The target is the transcriptional repressor NrdR from Actinomycetes, a regulator of ribonucleotide reductase genes. Its site is a largely helical surface, where hydrophobic side chains lie among charged ones, bordered by loops.

Target sequence: MEEPVLAVVKRSGVSEPFDRNKVIAGVRRACQGRPVDEGQLAVLAAKVEDAVRATGSAEVPSNEVGLAILGPLRYLDEVAYLRFASVYRSFSSAADFEKEIAELKRLRPASTAGGPPGEGAPGDDAGPVPPS

Starting design, a 78-residue minibinder: SRDRPLTRREYRRLRRRARRLIRRMRRAIRAKKVSPREYNRLVNEAAEVLLAFRDGGVFGPGNKEVAKVLVLFNKFAQ

Predicted structure:
């Protein structure tokens, strides 16, 4: 049984069907020179579709699709994430991009146990560095 | 990557890396002729520097290196 049609509404007001291939193409461009292959892009596009469909809406703004890409892409490759965010959102200034990054919560991947007991960690010589 | 504040030495090293990158990116813009490989290398390095500032907790107002790298990154990423 085929899934219901999911439409994406562009800023222009134009509606078109959701297309995983457009998601893949947009992310691929941000991944140039990064260790990301086509299989990983296909998995990411499937996750994005699932997340968008989970909202329950038959129509979603294109901005929400872009937001749905950002989370999975950060886990995949944070450099590609920054490139995608800049291009996809069409940031017109560094101030816009700075605000976007400052408002995002820090990403914390699933915690890994520390190294084996007895692994010497070098002490840091000072506390947090203040902003300049 | 670990989530911890930068030490003063790490912060100075990161700022120096950023200044060197700023010079390279500005030179590339002036030349107006950058191979796709060099273009991707520079924009990827800019993103890595921005991530390092963010992870170090020094990504905020008044950080001149961050502001300059952000402007250059935005120009390259478009």
């Amino acid at each position: 049984m085929e899934e219901p049609v999911l439409a994406v509404v562009k800023r222009s007001g134009v509606s078109e069907p959701f297309d995983r291939n457009k998601v893949i193409a947009g992310v691929r461009r941000a991944c140039q020179g990064r260790p990301v292959d086509e299989g990983q892009l296909a998995v990411l596009a499937a996750k994005v579709e699932d997340a968008v469909r989970a909202t329950g809406s038959a129509e979603v703004p294109s901005n929400e699709v872009g937001l749905a890409i950002l989370g999975p892409l950060r886990y995949l490759d944070e450099v590609a994430y920054l490139r995608f965010a800049s291009v996809y959102r069409s940031f017109s200034s560094a101030a816009d991009f700075e605000k976007e990054i400052a408002e995002l919560k820090r990403l914390r991947p699933a915690s890994t146990a520390g190294g084996p007991p007895g692994e010497g960690a070098p002490g840091d010589d000072a506390g947090p560095v203040p902003p300049s | 990557s670990r989530d911890r504040p930068l030490t003063r030495r790490e912060y100075r090293r990161l700022r120096r890396r950023a200044r060197r990158l700023i010079r390279r990116m500005r030179r590339a813009i002036r030349a107006k002729k950058v191979s796709p490989r060099e273009y991707n290398r520079l924009v990827n390095e800019a993103a890595e520097v921005l991530l390092a500032f963010r992870d170090g907790g020094v990504f905020g107002p008044g950080n001149k290196e961050v502001a300059k790298v952000l402007v250059l990154f935005n120009k390259f990423a478009q």

All structures and binding outcomes here are computed predictions, and none comes from an assay. The binder initially lays its second helix along target Val79, Leu82 and Arg83, and its third against target Phe97. Each variant is built on the working design, the best so far. Changed residues always belong to the binder.

Arg4→Gln/Asn40→Ser/Asn44→Ile/Phe59→Tyr is computed to be strongly negative for binding, with no reliable pose. In the working design, Asn40 and Asn44 both hydrogen-bond to target Arg83, and Asn44 also bonds to the backbone of target Gln32. Isoleucine cannot make those side-chain bonds, which may contribute, though the other changes could share the blame.

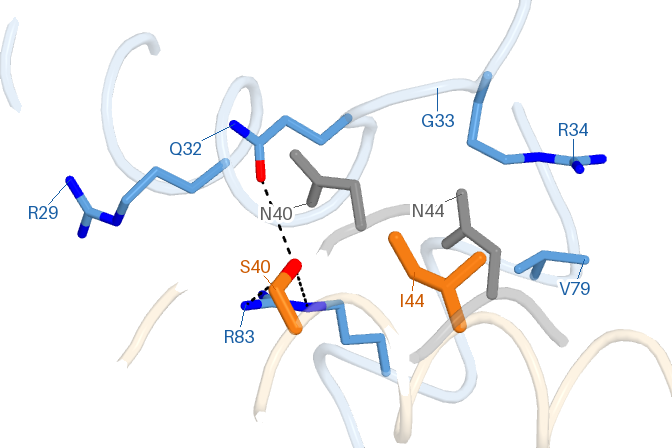
Asn44→Ile and Asn40→Ser near target Gln32 and Arg83, with old side chains gray, new ones orange and target residues blue. Only one of the repeated predictions is pictured each time, with dashes for its possible hydrogen bonds; only those that persist from model to model count as bonds in the text.

The Val43→Trp/Gly57→Ala/Phe73→Tyr/Ala77→Asp variant is predicted to bind far less strongly than the working design, and its placement is uncertain. Val43 rests on target Arg83, and Phe73 on target Leu82, Arg83, Ser86 and Phe97. A bulky indole and an added hydroxyl may fit poorly in such close quarters.

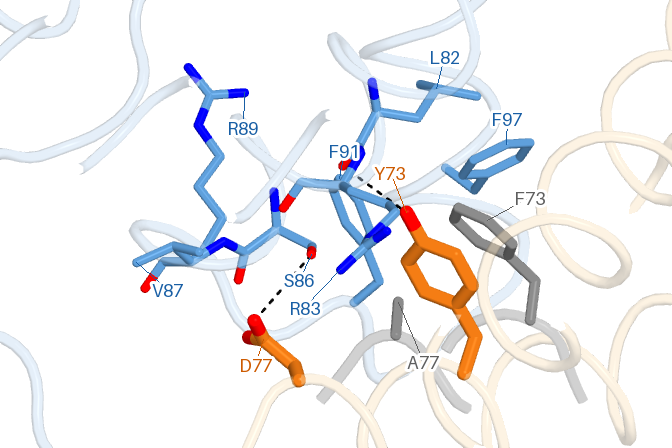
Phe73→Tyr and Ala77→Asp beside target Leu82, Arg83, Ser86 and Phe97.

Predicted affinity after Arg9→His/Asn40→Glu/Ala47→Gln/Gln78→Val stands far below that of the working design, again without a dependable pose. Ala47 faces target Val79 and Leu82, so glutamine would bring a polar amide onto a hydrophobic patch, one possible cause among the four changes.

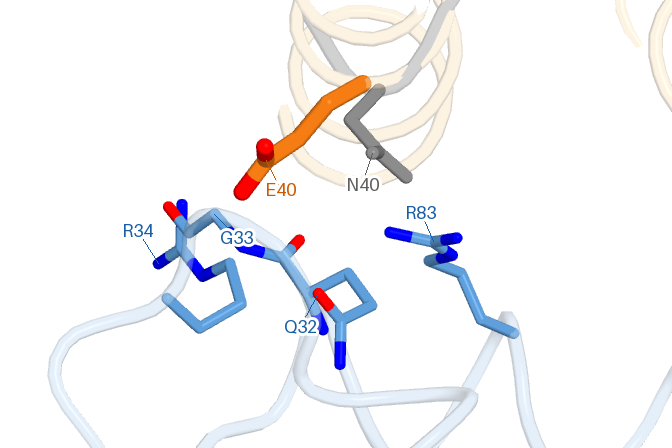
Asn40→Glu, overlaid on the earlier pose, near target Gln32, Arg34 and Arg83.

The model estimates that Asn40→Asp leaves binding about unchanged. Aspartate still touches target Gln32 and replaces the hydrogen bond to Arg83 with salt bridges to Arg29 and Arg83. The binder shifts, however, parting Leu70 from target Ala94 and Phe73 from target Ser86, which may offset the charge pairing. The starting design is kept.

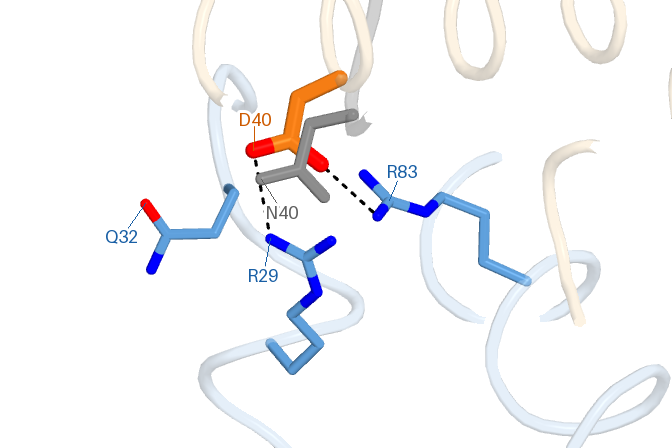
Asn40→Asp with target Arg29, Gln32 and Arg83.

Leu51→Met computes as strongly negative for binding. Leucine packs against target Glu78, Val79 and Leu82, while methionine keeps only the latter two. That small difference hardly explains so large a drop, but leucine's branched shape may fill the spot better than a flexible, unbranched chain.

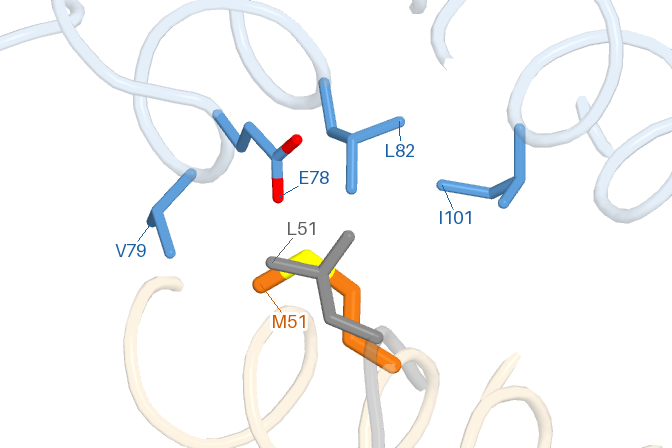
Leu51→Met with target Glu78, Val79, Leu82 and Ile101.

The Ala47→Leu/Gly57→Glu/Asn74→Met/Gln78→Arg variant is predicted to bind more strongly and becomes the working design. Leu47 keeps alanine's contacts with target Val79 and Leu82 and extends to Arg83 and Phe97. Met74 trades hydrogen bonds to target Ser86 and the Phe91 backbone for packing across Phe91, Ala94 and Phe97. Arg78 bonds to that backbone instead, and Glu57 only grazes target Lys105.

The pose shifts, bringing Leu50 onto target Ile101 and drawing Phe73 off target Leu82 and Arg83. Fuller coverage of the hydrophobic surface is a plausible source of the gain, although no single change can be credited.

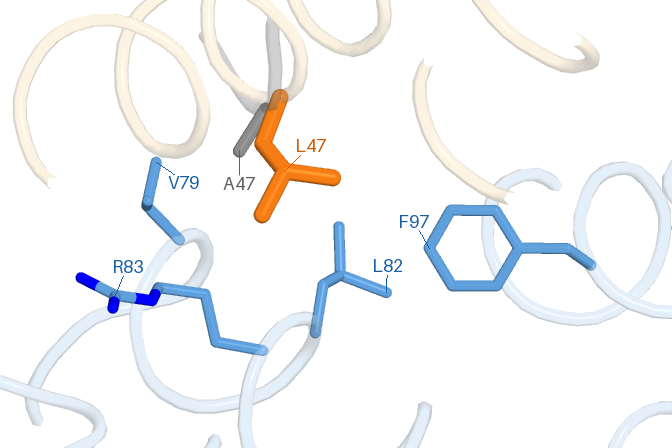
Ala47→Leu with target Val79, Leu82, Arg83 and Phe97.

Computed affinity after Leu51→Ala falls far below that of the working design, and the binder has no convincing placement. A methyl group probably cannot fill the space leucine occupies against target Glu78 and Leu82. Together with the methionine result, this suggests that position 51 needs a particular size and shape as well as hydrophobicity.

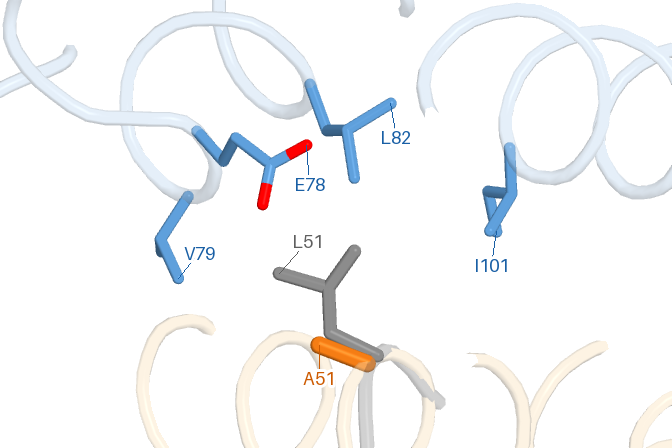
Leu51→Ala, overlaid on the earlier pose, near target Glu78, Val79, Leu82 and Ile101.

The model estimates that Asn44→Ile/Leu50→Trp/Gly60→Asp/Arg78→Gln greatly diminishes binding. Ile44 touches target Val79 and Arg83 but gives up asparagine's hydrogen bonds, and Gln78 loses the bond to target Phe91. Trp50 spreads from target Ile101 onto Ala94, Phe97 and Glu98, while the shifted binder loses packing through Phe59 and Leu70. A large residue can gain contacts while the interface as a whole suffers.

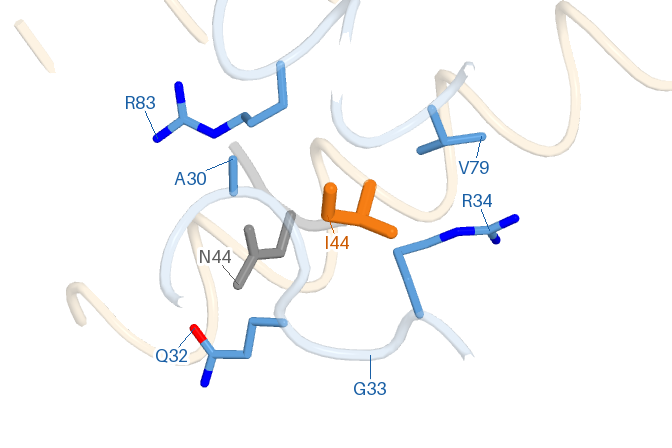
Asn44→Ile with target Gln32, Val79 and Arg83.

Arg2→Tyr/Arg54→Ser/Phe59→Tyr/Met74→Trp is computed to be negative for binding. Ser54 forfeits arginine's salt bridge to target Glu78 and its packing on Ile101 and Lys105, and Tyr59 retains only target Glu98. Tyr2 finds target residues around Ala113, and Trp74 adds target Ser92 and Ser93, but Leu70 leaves target Phe97. Gains at the rim apparently fail to repay losses nearer the centre.

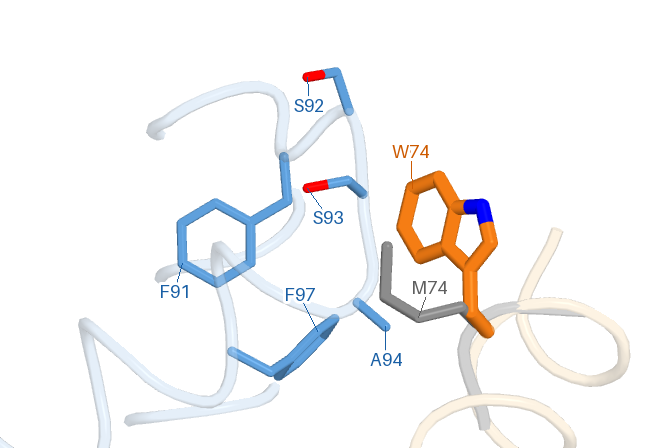
Met74→Trp with target Phe91, Ser92, Ser93, Ala94 and Phe97.

The Asp3→Leu/Leu50→Pro/Pro61→Glu/Arg78→Leu variant is expected to bind much less strongly. Leu3 loses aspartate's salt bridge to target Arg108, and positions 61 and 78 lose their contacts. Pro50 still touches target Ile101, but proline lacks the backbone NH that a helix relies on. Distortion could explain why the pose shifts and Arg54 and Phe59 both leave target Ile101.

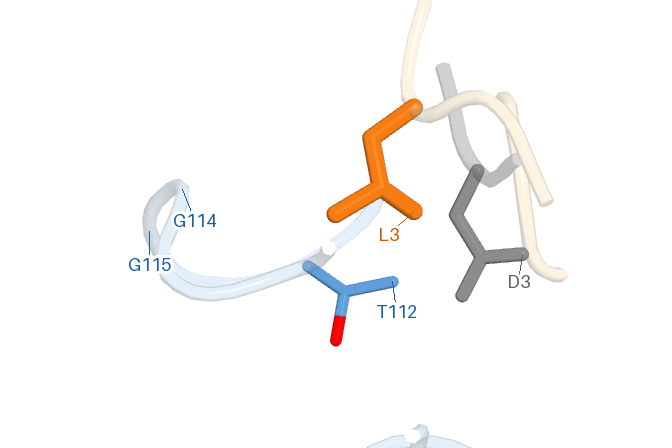
Asp3→Leu near target Thr112, Gly114 and Gly115.

Modelled affinity after Leu51→Phe/Arg54→Phe/Phe59→Tyr/Met74→Gln sits far below that of the working design, with no trustworthy pose. The variant replaces the sensitive Leu51 with a ring, removes the charge that pairs with target Glu78, and offers a polar amide to target Phe91 and Phe97. Any of these could be costly.

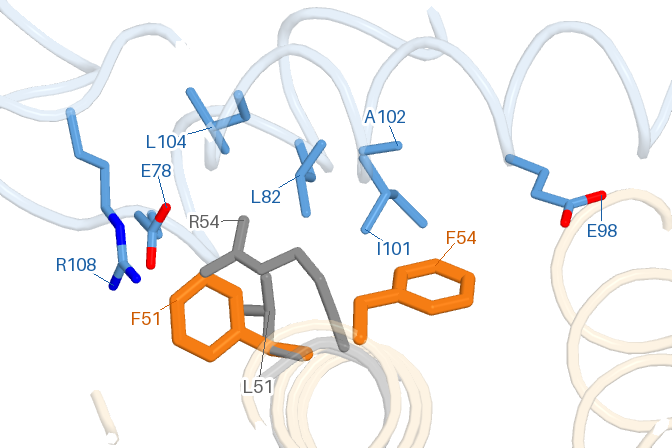
Arg54→Phe and Leu51→Phe, overlaid on the earlier pose, near target Glu78, Leu82 and Ile101.

The model estimates that Leu47→Glu/Phe59→Leu/Leu70→Pro/Met74→Ile sharply reduces binding, and it cannot place the binder with confidence. Glutamate would bury a charge where Leu47 meets target Val79, Leu82 and Phe97. Proline may also disrupt the third helix just where Leu70 lies against target Phe97 and Glu98.

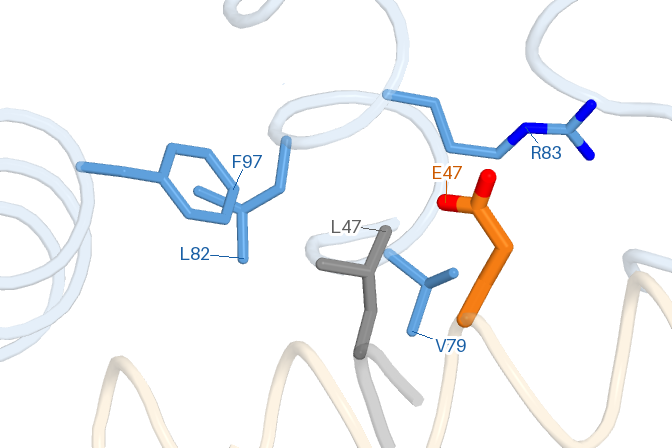
Leu47→Glu, overlaid on the earlier pose, near target Val79, Leu82, Arg83 and Phe97.

Asn63→Tyr computes as positive for binding and is carried into the working design. Asparagine has no lasting target contact, whereas the longer tyrosine packs against target Glu98. The binder resettles: Lys64 forms a salt bridge with target Glu98, Ala67 meets target Ala94, and Leu51 reaches target Ile101. Meanwhile, Phe59 leaves target Glu98 and Ile101, and Leu70 leaves Glu98. The change alone earns the credit, though it may act partly through this rearrangement.

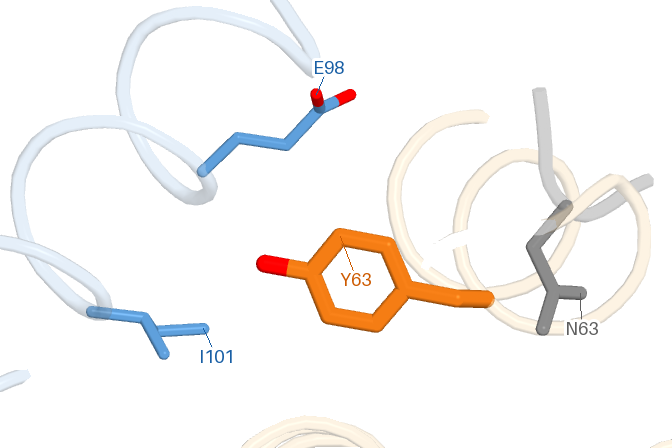
Asn63→Tyr with target Glu98 and Ile101.

The Ser1→Pro/Asp3→Asn/Asp55→Glu/Arg78→Gly variant is predicted to bind less strongly than the new working design. Neutral Asn3 loses the salt bridges to target Lys105 and Arg108, and Glu55, despite keeping its charge, no longer pairs with Arg108. The pose shifts, separating Lys64 from target Glu98 and Met74 from target Phe97. Both charge and geometry may matter along this basic edge.

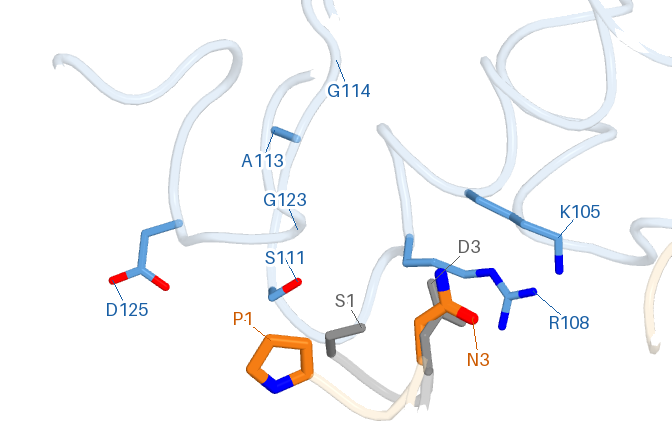
Asp3→Asn and Ser1→Pro near target Lys105, Arg108 and Ser111.

Predicted affinity after Arg78→Ile stands about level with that of the working design, which is retained. In the current pose, the arginine only brushes target Phe91, and isoleucine makes no lasting contact. The binder's terminal side chain therefore seems to contribute little.

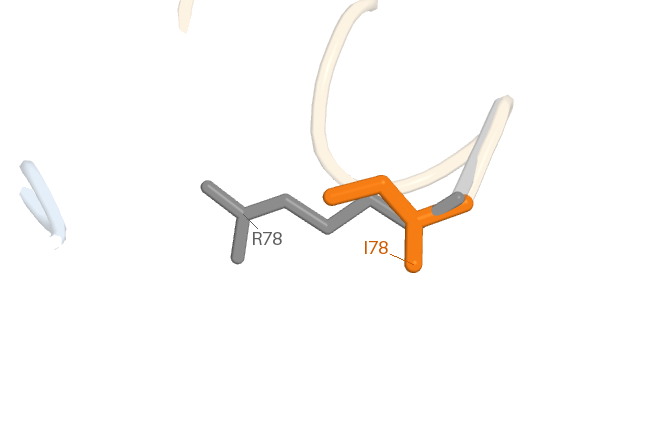
Arg78→Ile, with no target residue close enough to be drawn.

The model estimates that Asp3→Val/Val43→Leu/Leu51→Ile/Arg54→Tyr diminishes binding. Leu43 keeps its contact with target Arg83, but Ile51 no longer reaches target Ile101. Tyr54 packs on target Ile101, Ala102 and Lys105 without replacing arginine's salt bridge to Glu78. Val3 loses its charge pairs, and the Lys64 bridge to target Glu98 also breaks. Hydrophobic contact seems a poor substitute for this electrostatic pairing.

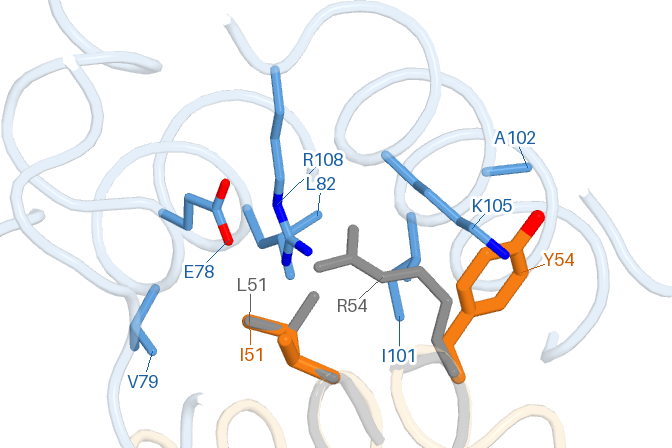
Arg54→Tyr and Leu51→Ile with target Glu78, Leu82, Ile101 and Lys105.

The best design overall carries Ala47→Leu/Gly57→Glu/Asn63→Tyr/Asn74→Met/Gln78→Arg. It is predicted to bind far better than the starting design, with a confidently modelled interface.

Final sequence: SRDRPLTRREYRRLRRRARRLIRRMRRAIRAKKVSPREYNRLVNEALEVLLAFRDGEVFGPGYKEVAKVLVLFMKFAR

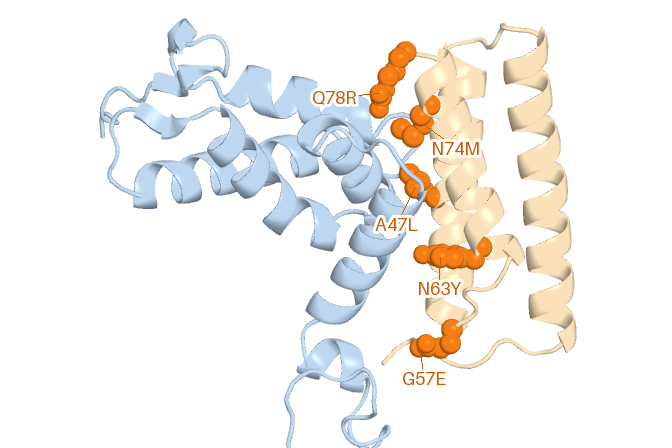
The whole final complex, with the target pale blue, the binder pale orange and the side chains that differ from the start as orange spheres.

The predictions favor a binder that covers target Val79, Leu82, Phe97 and Ile101 with medium-sized aliphatic side chains. Leu51 has the clearest support, since both methionine and alanine fare much worse on their own. Leu47, Leu50, Leu70, Val71 and Met74 complete this surface, and tyrosine at position 63, against target Glu98, is the one individually demonstrated gain in predicted binding.

Around that core, the predictions favor matching polar partners, though the evidence comes mostly from grouped changes. Asn44 bonds to target Gln32 and Arg83, while position 40 accepts asparagine or aspartate. Arg54 and Lys64 pair with target Glu78 and Glu98, and Glu48 with target Arg34. Asp3, Asp55 and Glu57 meet the basic edge formed by target Lys105 and Arg108. Position 78 tolerates arginine or isoleucine.

The predictions argue against replacing Leu51. More tentatively, they disfavor prolines within the contacting stretches of helix, polar or charged groups at position 47, and trading hydrogen bonds or salt bridges for hydrophobic bulk.